The target is the nucleotidyltransferase domain-containing protein from Bifidobacterium choloepi.

Target sequence: MPPTAALPAIRNIVAASKPLARQHGVTALYLFGSMAKGTATETSDVDLIYEMDDSRDWRETEAFRADLRAVLHREIDLVRKSYLEIPKTDPYERELQDLFIRSVAKGPLIRILPDDGDAR

Starting minibinder sequence: SEEEEELKREIRRLIGEVRRKLREAELDLDEEDVEEIISILERAVEVLARISGEAAEEARKKLRRLREKAEEGQFDDALGQIFKLVRFLLSQ

This is the structural model for those sequences.
């Protein structure tokens, strides 16, 4: 669980990212990495796992990234949720994928979307 | 081209070295681990530059961010940046 001192930064990210995510058709959004851990510095990226409506393409992801960057004043890393869920068929890439999943699992994962109300 | 495919295989080989170091460190990187990985990734970016200058420029931006984390002693952040650069290199 993140330290109490990290909660204002996390709250800011949640508040800013949620409406932007909805505007861009993002259906799931999770914060991970140093922001979620409470170890972030002034130069830390905002690391997010996202899922987007299938009708949207990479241009929408880049527009979402740009809006987040403008509001949060930080570099944004977006990882598609399917990257964590669909195993790569190439064993070499599969091993890298597994390492990444393990790295995410070592820390907290803060769910921004869906909201409890969105589950309807 | 055959030359371009050979360069792509070299990038994959270098990423394989990164993979091994991440596995050996069990994702718990210290300063020496991060500096070794940066050295490997610098070589991979130089190989990429022989394929695409535009891709290499983007990779260099990511490498600079990785080096910033290493200099700050933020090795968990550095791990995240390593994965970002590796994903980028593999997409090329």
């Amino acid at each position: 669980m993140p330290p109490t001192a990290a909660l204002p930064a996390i709250r800011n990210i949640v508040a800013a990212s949620k409406p932007l995510a909805r505007q861009h058709g993002v259906t799931a959004l999770y914060l991970f990495g140093s922001m979620a851990k409470g170890t972030a510095t002034e130069t830390s990226d905002v690391d997010l796992i996202y899922e987007m409506d299938d009708s949207r393409d990479w241009r929408e992801t880049e527009a979402f990234r740009a809006d987040l960057r403008a509001v949060l004043h930080r570099e944004i890393d977006l990882v598609r949720k399917s990257y964590l869920e669909i195993p790569k068929t190439d064993p070499y890439e599969r091993e890298l994928q597994d390492l990444f999943i393990r790295s995410v699992a070592k820390g907290p994962l803060i769910r921004i979307l869906p909201d409890d109300g969105d589950a309807r | 081209s055959e030359e371009e495919e050979e360069l792509k295989r070299e990038i994959r080989r270098l990423i394989g070295e990164v993979r091994r170091k991440l596995r050996e460190a069990e994702l718990d990187l210290d300063e020496e681990d991060v500096e070794e990985i940066i050295s490997i990734l610098e070589r991979a970016v130089e190989v990429l530059a022989r394929i695409s200058g535009e891709a290499a420029e983007e990779a260099r931006k990511k490498l600079r961010r990785l080096r910033e984390k290493a200099e700050e002693g933020q090795f968990d952040d550095a791990l995240g940046q390593i994965f970002k650069l590796v994903r980028f290199l593999l997409s090329q």

Every structure and outcome here is a computed prediction, unconfirmed by experiment.

Round 1 makes L27H, K69R and R87P in the binder, and predicted affinity comes out far behind that of the starting design. Originally, loop residue L27 rests against target L99, R102 and S103, K69 hydrogen-bonds to target T43, and R87 forms a salt bridge with target D77. The variant cannot be placed reliably, so its contacts are unknown. Proline inside helix 4 is a plausible cause, though it is not tested alone. The starting sequence remains the working design.

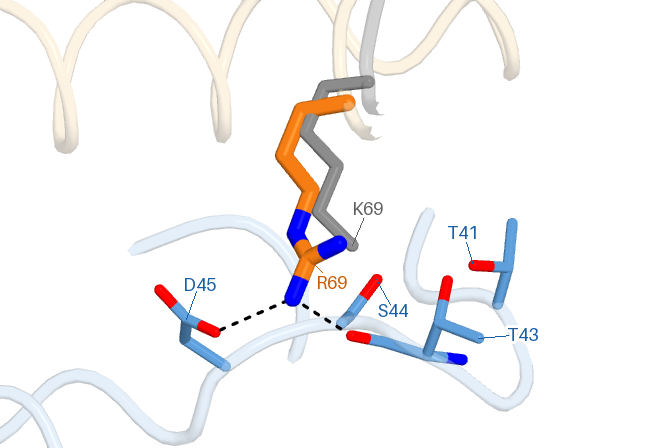
Binder K69R near target T41, T43, S44 and D45, with the old side chain gray, the new one orange and target residues blue. Each close-up shows one of several predicted models, with close polar atoms joined by dashes; the discussion ignores those that don't recur across predictions.

In round 2, given E72S, D76N, L79V and F83Y, predicted binding drops sharply. On helix 4, neutral N76 gives up the salt bridge to target K37. The new tyrosine hydrogen-bonds to the target's Y83 and still meets its F100, but leaves its L99 and S103. Binder positions 72 and 79 have only marginal contacts to begin with, so the lost charge pair and altered ring packing are the likelier explanations.

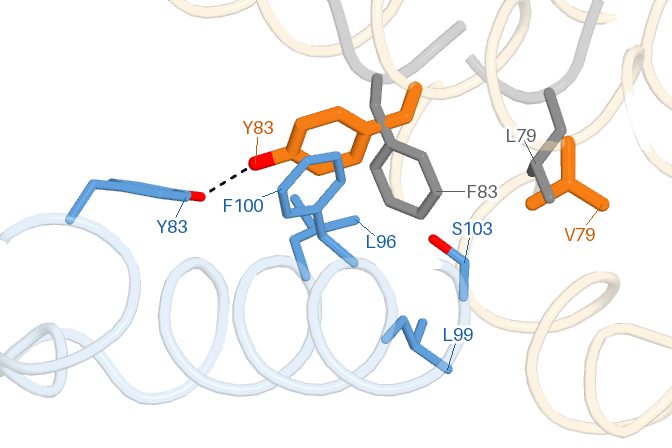
Binder F83Y and L79V beside target Y83, L96, L99, F100 and S103.

Round 3 looks at R12K, R19A and R65K, and the predicted call is enhanced binding. On helix 1, K12 keeps the salt bridge to target D90, loses the one to E93 and lies against Y92. A19 gives up its salt bridge to target E95 while still touching E95 and L96, and binder I15 and L22 now reach target L96 and L99, respectively. On helix 3, K65 leaves target E75 for a salt bridge with D45 and a hydrogen bond to the T43 backbone. Closer nonpolar packing and the new charge pair may both contribute. All three mutations enter the working design.

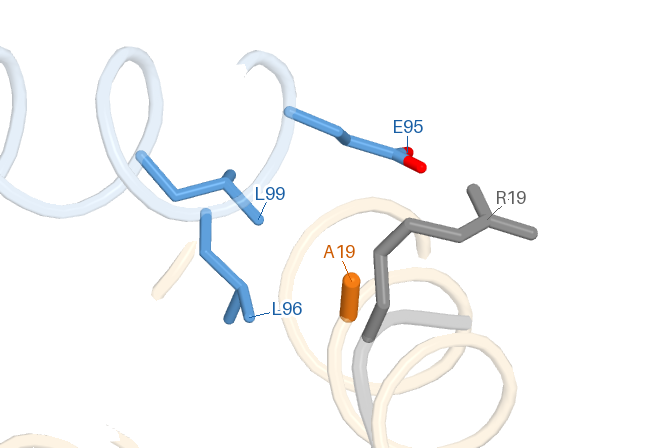
Binder R19A facing target E95, L96 and L99.

Round 4's set, R23H, E26V, K65Y and F83R, is predicted to underperform the working design by a wide margin. It removes the side chains that pair with target E95 and D45, and puts a charge where binder F83 lies against target L99 and F100. No dependable bound arrangement emerges, so the damage cannot be traced to particular new contacts.

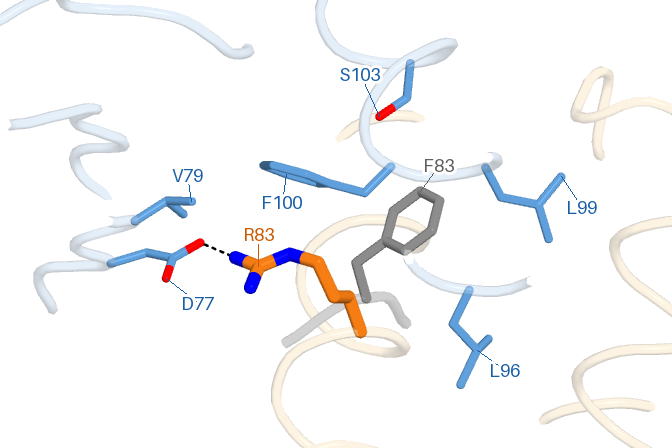
Binder F83R with target D77, V79, L96, L99, F100 and S103.

Round 5 tries A19G, L27I, D76H and D77E against the target, with no appreciable predicted effect. Binder G19 only grazes the surface that alanine covered, while I27 keeps the loop's packing and extends it to target K106. Position 76 stays at the fringe of target K37, and E77 preserves the hydrogen bonds to target S34 and S44. The conservative swaps appear to retain what matters, although small gains and losses could cancel. None is carried forward.

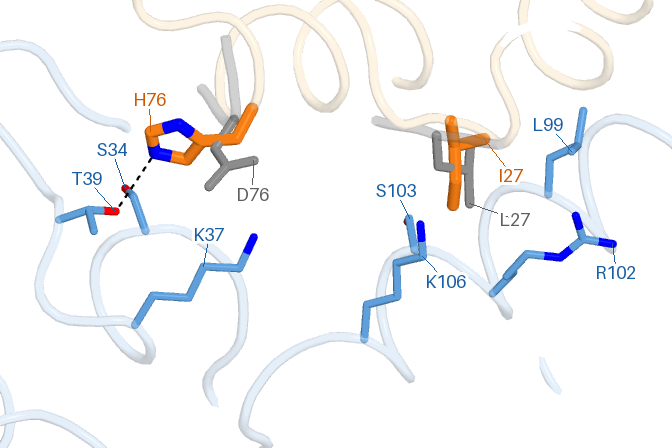
Binder L27I and D76H with target K37, L99, R102, S103 and K106.

Put simply, round 6's R23A, E26D, Q81L and F83D leave the binder predicted to stick about as tightly as before. Binder A23 loses the salt bridge to target E95, and L81 the hydrogen bond to target D45. In exchange, D26 pairs with target R102 and binder D77 with target K37. D83 still touches target F100 and hydrogen-bonds to S103. New polar contacts may therefore offset the loss of the aromatic ring. The working design is unchanged.

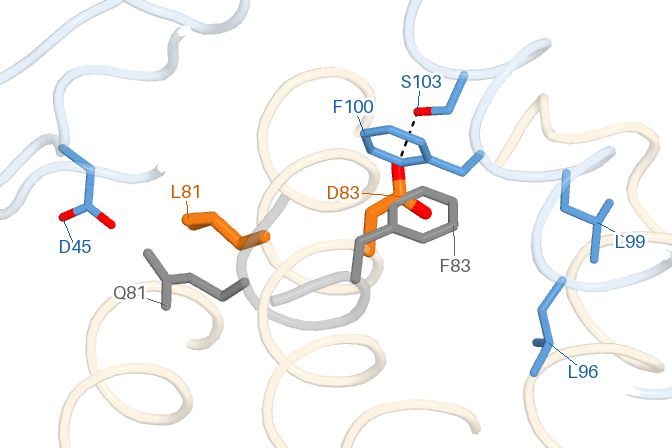
Binder F83D and Q81L near target D45, L96, L99, F100 and S103.

Round 7 brings D77V, K84Y and R87W to helix 4, and computed affinity comes out far behind. Valine cannot keep the hydrogen bonds to target S34 and S44, and Y84 replaces salt bridges to target D45 and D47 with a hydrogen bond to D47. W87 finds target V79, Y83, L84 and F100, but the binder shifts and helix 1 loses packing on target Y92, E95 and L96. Added nonpolar bulk seems a poor trade for these polar anchors.

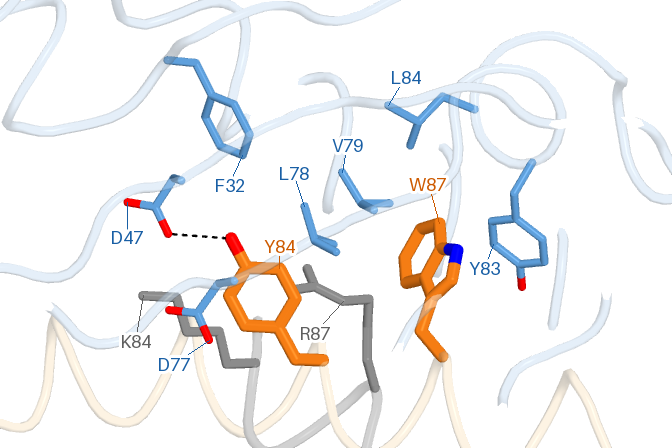
Binder R87W and K84Y among target D47, D77, L78, V79, Y83 and L84.

With K65N, Q74Y, D77T and L79N in round 8, modelled binding drops steeply. Binder N65 no longer holds target T43 or D45, and T77 loses the hydrogen bonds to the target's serines. Y74 still lies on target T41, and position 79 remains peripheral. The losses at 65 and 77 offer the simplest reading, since both replace a charged group with a neutral one of shorter reach.

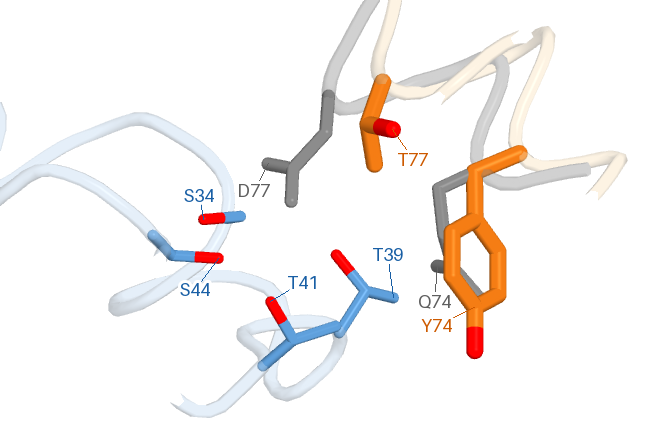
Binder D77T and Q74Y beside target S34, T39, T41 and S44.

Round 9 examines Q74T, D76W and D77H, and the prediction is greatly reduced binding. Binder T74 lets go of target T41, while W76 gains packing against target K37 and S103. H77 hydrogen-bonds to target T39 instead of S34 and S44, and binder K12 comes off target Y92. The new contacts apparently do not repay these losses, perhaps because a carboxylate suits the serine hydroxyls better than a histidine ring does.

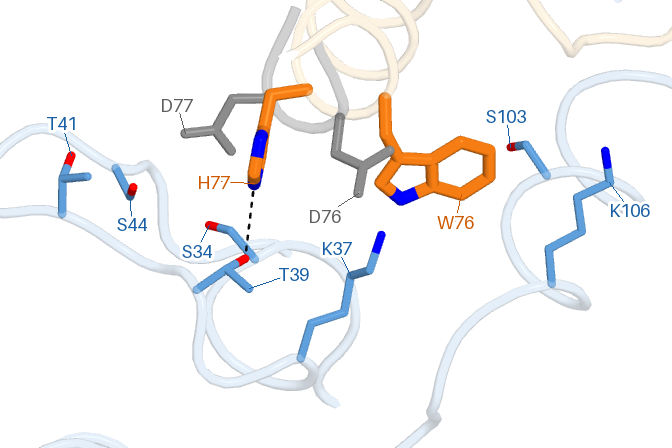
Binder D77H and D76W with target S34, K37, T39, S44 and S103.

Round 10's combination of I15L, R23F, L27G and K84V is expected to underperform the working design badly. Binder F23 and V84 still touch the target's acidic residues but cannot form salt bridges with them. G27 has no side chain to lay on target L99, R102 and S103, and L15 scarcely reaches target L96. Several separate parts of the interface lose contacts together, so no one mutation takes the blame.

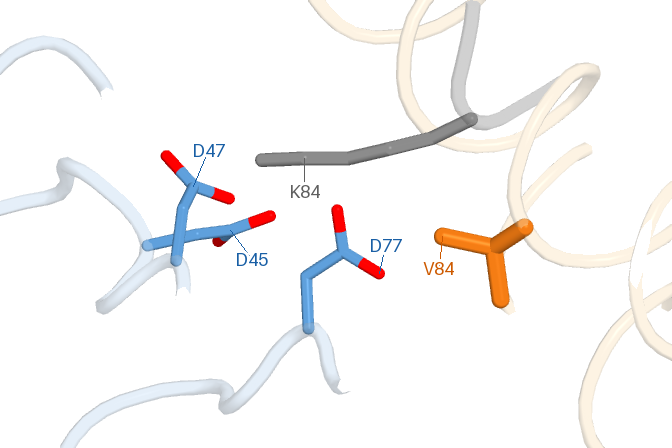
Binder K84V opposite target D45, D47 and D77.

In round 11, I15T, L27S and F83L are computed to be strongly unfavorable against this target. Binder T15 trades packing on target L96 for hydrogen bonds to Y92, S27 offers only a backbone hydrogen bond to target K106, and L83 keeps target L99 but loses F100 and S103. All three thin the cover over the target's nonpolar helix face, which the added hydrogen bonds seem unable to make up for.

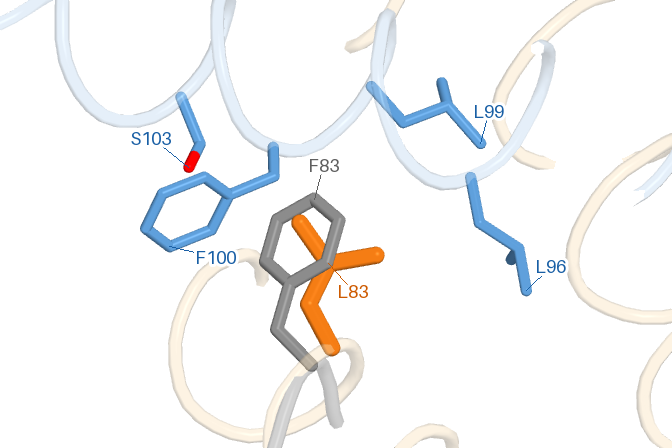
Binder F83L against target L96, L99, F100 and S103.

Round 12's K65L, F83D and R87K, in short, make the binder stick far less tightly in the prediction. L65 loses target T43 and D45, and K87 fails to keep arginine's salt bridge with target D77. Binder D83 now sits close to that same acid, where repulsion is likely. F83D is also part of the even result in round 6, so its cost may depend on having R87 nearby or compensating contacts elsewhere.

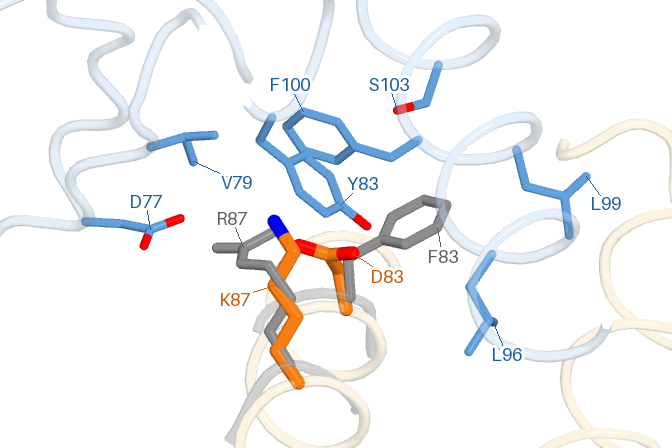
Binder F83D and R87K near target D77, V79, Y83, L99 and F100.

Round 13 makes R23N, F83P and K84E, and the variant's predicted affinity falls far behind the working design's. The replaced residues supply a salt bridge to target E95, packing around target F100, and salt bridges to target D45 and D47. With no trustworthy placement for the variant, only general chemistry is available: proline may distort helix 4, and E84 would face a cluster of like charges.

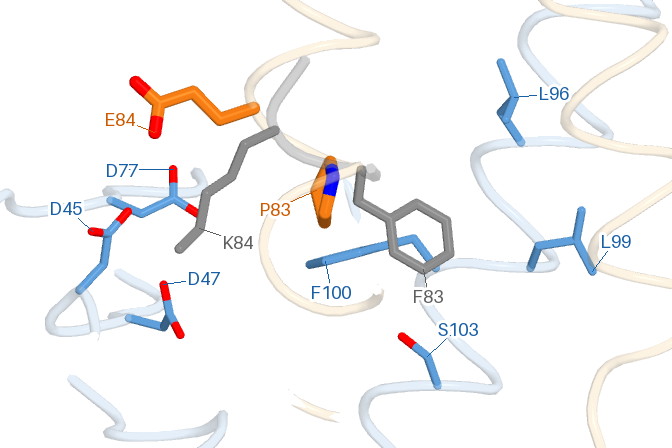
Binder K84E and F83P, with the variant laid onto the earlier design's pose, near target D45, D47, D77, L99 and F100.

Given L22A, Q74I, L79V and R87N in round 14, expected binding drops a long way. Binder A22 no longer reaches target L99, I74 leaves target T41, and V79 stays marginal. N87 loses the salt bridge to target D77 and merely brushes Y83. Binder K84 picks up a bridge to that aspartate, but this evidently cannot cover the combined losses.

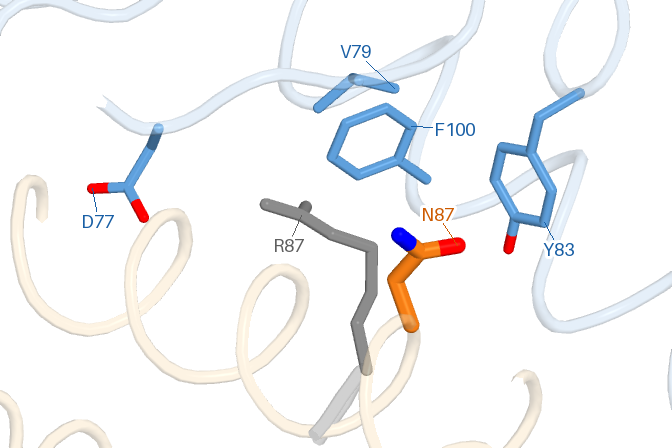
Binder R87N beside target D77, V79, Y83 and F100.

Round 15 turns to G16V, R23V, D77L and K84Y, and the predicted call is much weaker binding. The valines touch target Y92 and L99, but the salt bridge to target E95 and the hydrogen bonds to its S34 and S44 disappear. The binder shifts, with Y84 leaving target D45 and D47 for target E62 and R65. Binder E58 and K62 also end up near like charges. As in round 7, changing 77 and 84 together accompanies a displaced binder, suggesting that they help set its position.

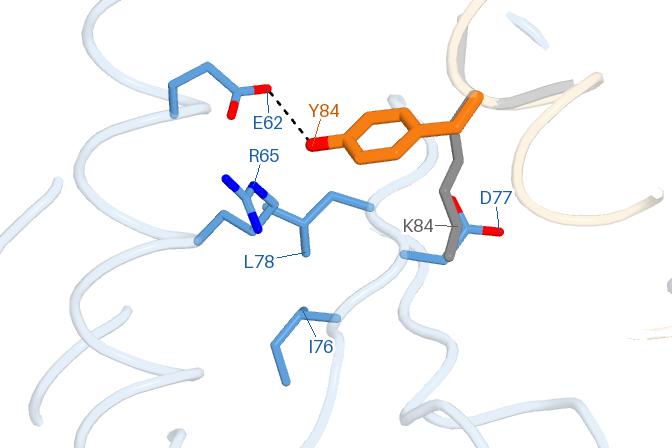
Binder K84Y, with the old binder laid onto the new pose, near target E62, R65, I76, D77 and L78.

Round 16's set, I15V, G16A and F83A, heavily underperforms the working design in predicted binding. Binder V15 keeps target L96 and A16 gains packing on target Y92, but A83 retains only a faint touch on target F100. Binder E26 and D77 also lose hydrogen bonds to target K106 and S34. Removing the ring with no polar contact in its place is the likeliest cause, though the helix 1 changes may contribute.

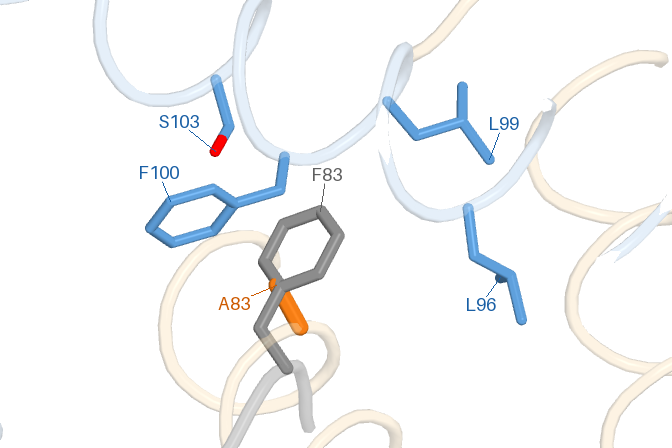
Binder F83A facing target L96, L99, F100 and S103.

Round 17 tries R13E, E26D, D77E and V86A against the target, and the prediction is favorable. On helix 1, E13 gains contact with target Y92. In the loop, D26 keeps the backbone hydrogen bond to target K106 and adds salt bridges to R102 and K106. On helix 4, E77 holds target S34 and S44 and A86 still meets target L96, which gains binder F83 as a neighbor and loses I15. The shorter acid at 26 plausibly fits the basic pair better, but E26D and D77E each also appear in a level round, and neither is isolated. All four mutations join the working design.

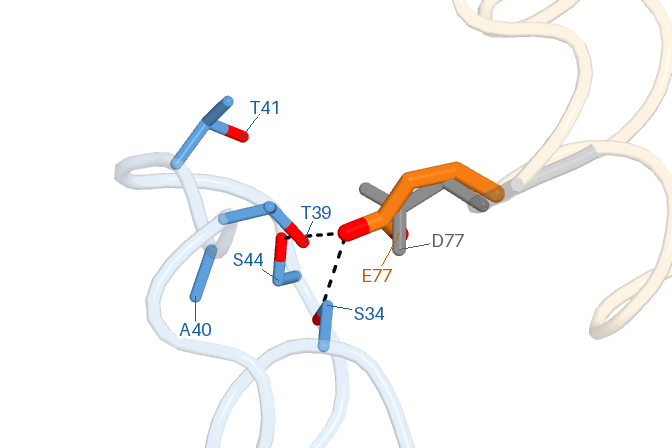
Binder D77E among target S34, T39, A40, T41 and S44.

Put plainly, E13V, R23H, F83L and R87M in round 18 are predicted to make this binder hold much less tightly. V13 loses target Y92, and H23 exchanges the salt bridge with target E95 for a hydrogen bond. L83 keeps only target F100 from the patch that phenylalanine spans. M87 spreads over target Y83, L96 and F100 but cannot pair with target D77, and its extra packing seems insufficient compensation.

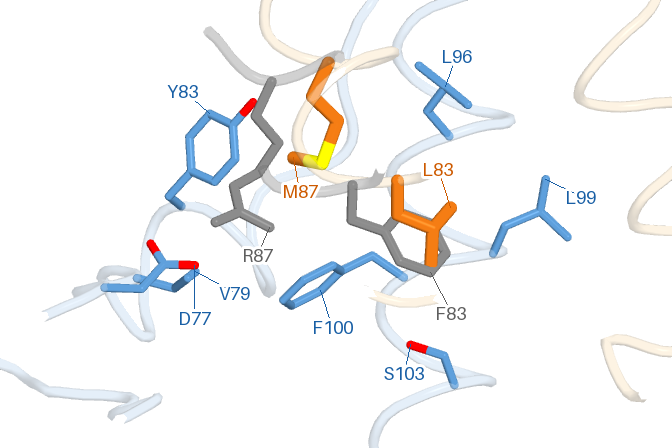
Binder R87M and F83L with target D77, Y83, L96, L99 and F100.

Round 19 makes K12P, L27R, E77M and Q81H, and modelled affinity comes out far behind. Binder P12 loses the salt bridge to target D90 and may strain helix 1, while R27 abandons leucine's packing and only skims target K106. M77 touches target S34 without hydrogen-bonding to either serine, and H81 loses the bond to target D45. Any of these could matter, and none is kept.

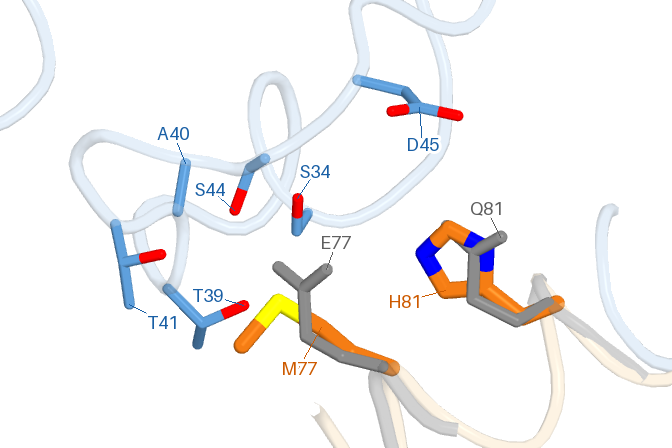
Binder E77M and Q81H near target S34, T39, S44 and D45.

The best design overall is the one from round 17, which carries R12K, R13E, R19A, E26D, R65K, D77E and V86A. It is predicted to bind better than the start, with a confidently modelled interface.

Final sequence: SEEEEELKREIKELIGEVARKLREADLDLDEEDVEEIISILERAVEVLARISGEAAEEARKKLRKLREKAEEGQFDEALGQIFKLARFLLSQ

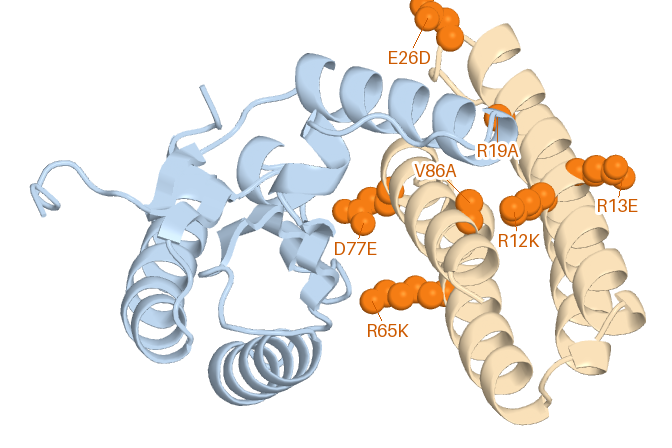
The whole final complex, with the target pale blue, the binder pale orange and side chains that differ from the start as orange spheres.

The predictions favor a binder that covers the target's L96, L99 and F100 with nonpolar side chains and surrounds that patch with matched charges. Because every round changes several residues, individual preferences are inferences. Binder F83 spans the patch, supported by L22, by leucine or perhaps isoleucine at 27, and by small residues at 19 and 86. Around it, the favored design sets K12 against target D90, E13 against Y92, R23 against E95, and D26 against R102 and K106.

On the polar side, the predictions favor lysines at binder 65 and 84 for the acidic site around target D45 and D47, and arginine at 87 for target D77. They also favor an acid of either length at binder 77 for target S34 and S44. Binder K69, D76 and Q81 add polar links to target T43, K37 and D45, respectively.

The changes to avoid are prolines in the helices, small or charged residues at 27, and neutral replacements for the charges at 65, 77, 84 and 87, even when these add packing. F83 is best retained, since the only variant that replaces it and stays level in predicted binding also gains salt bridges elsewhere.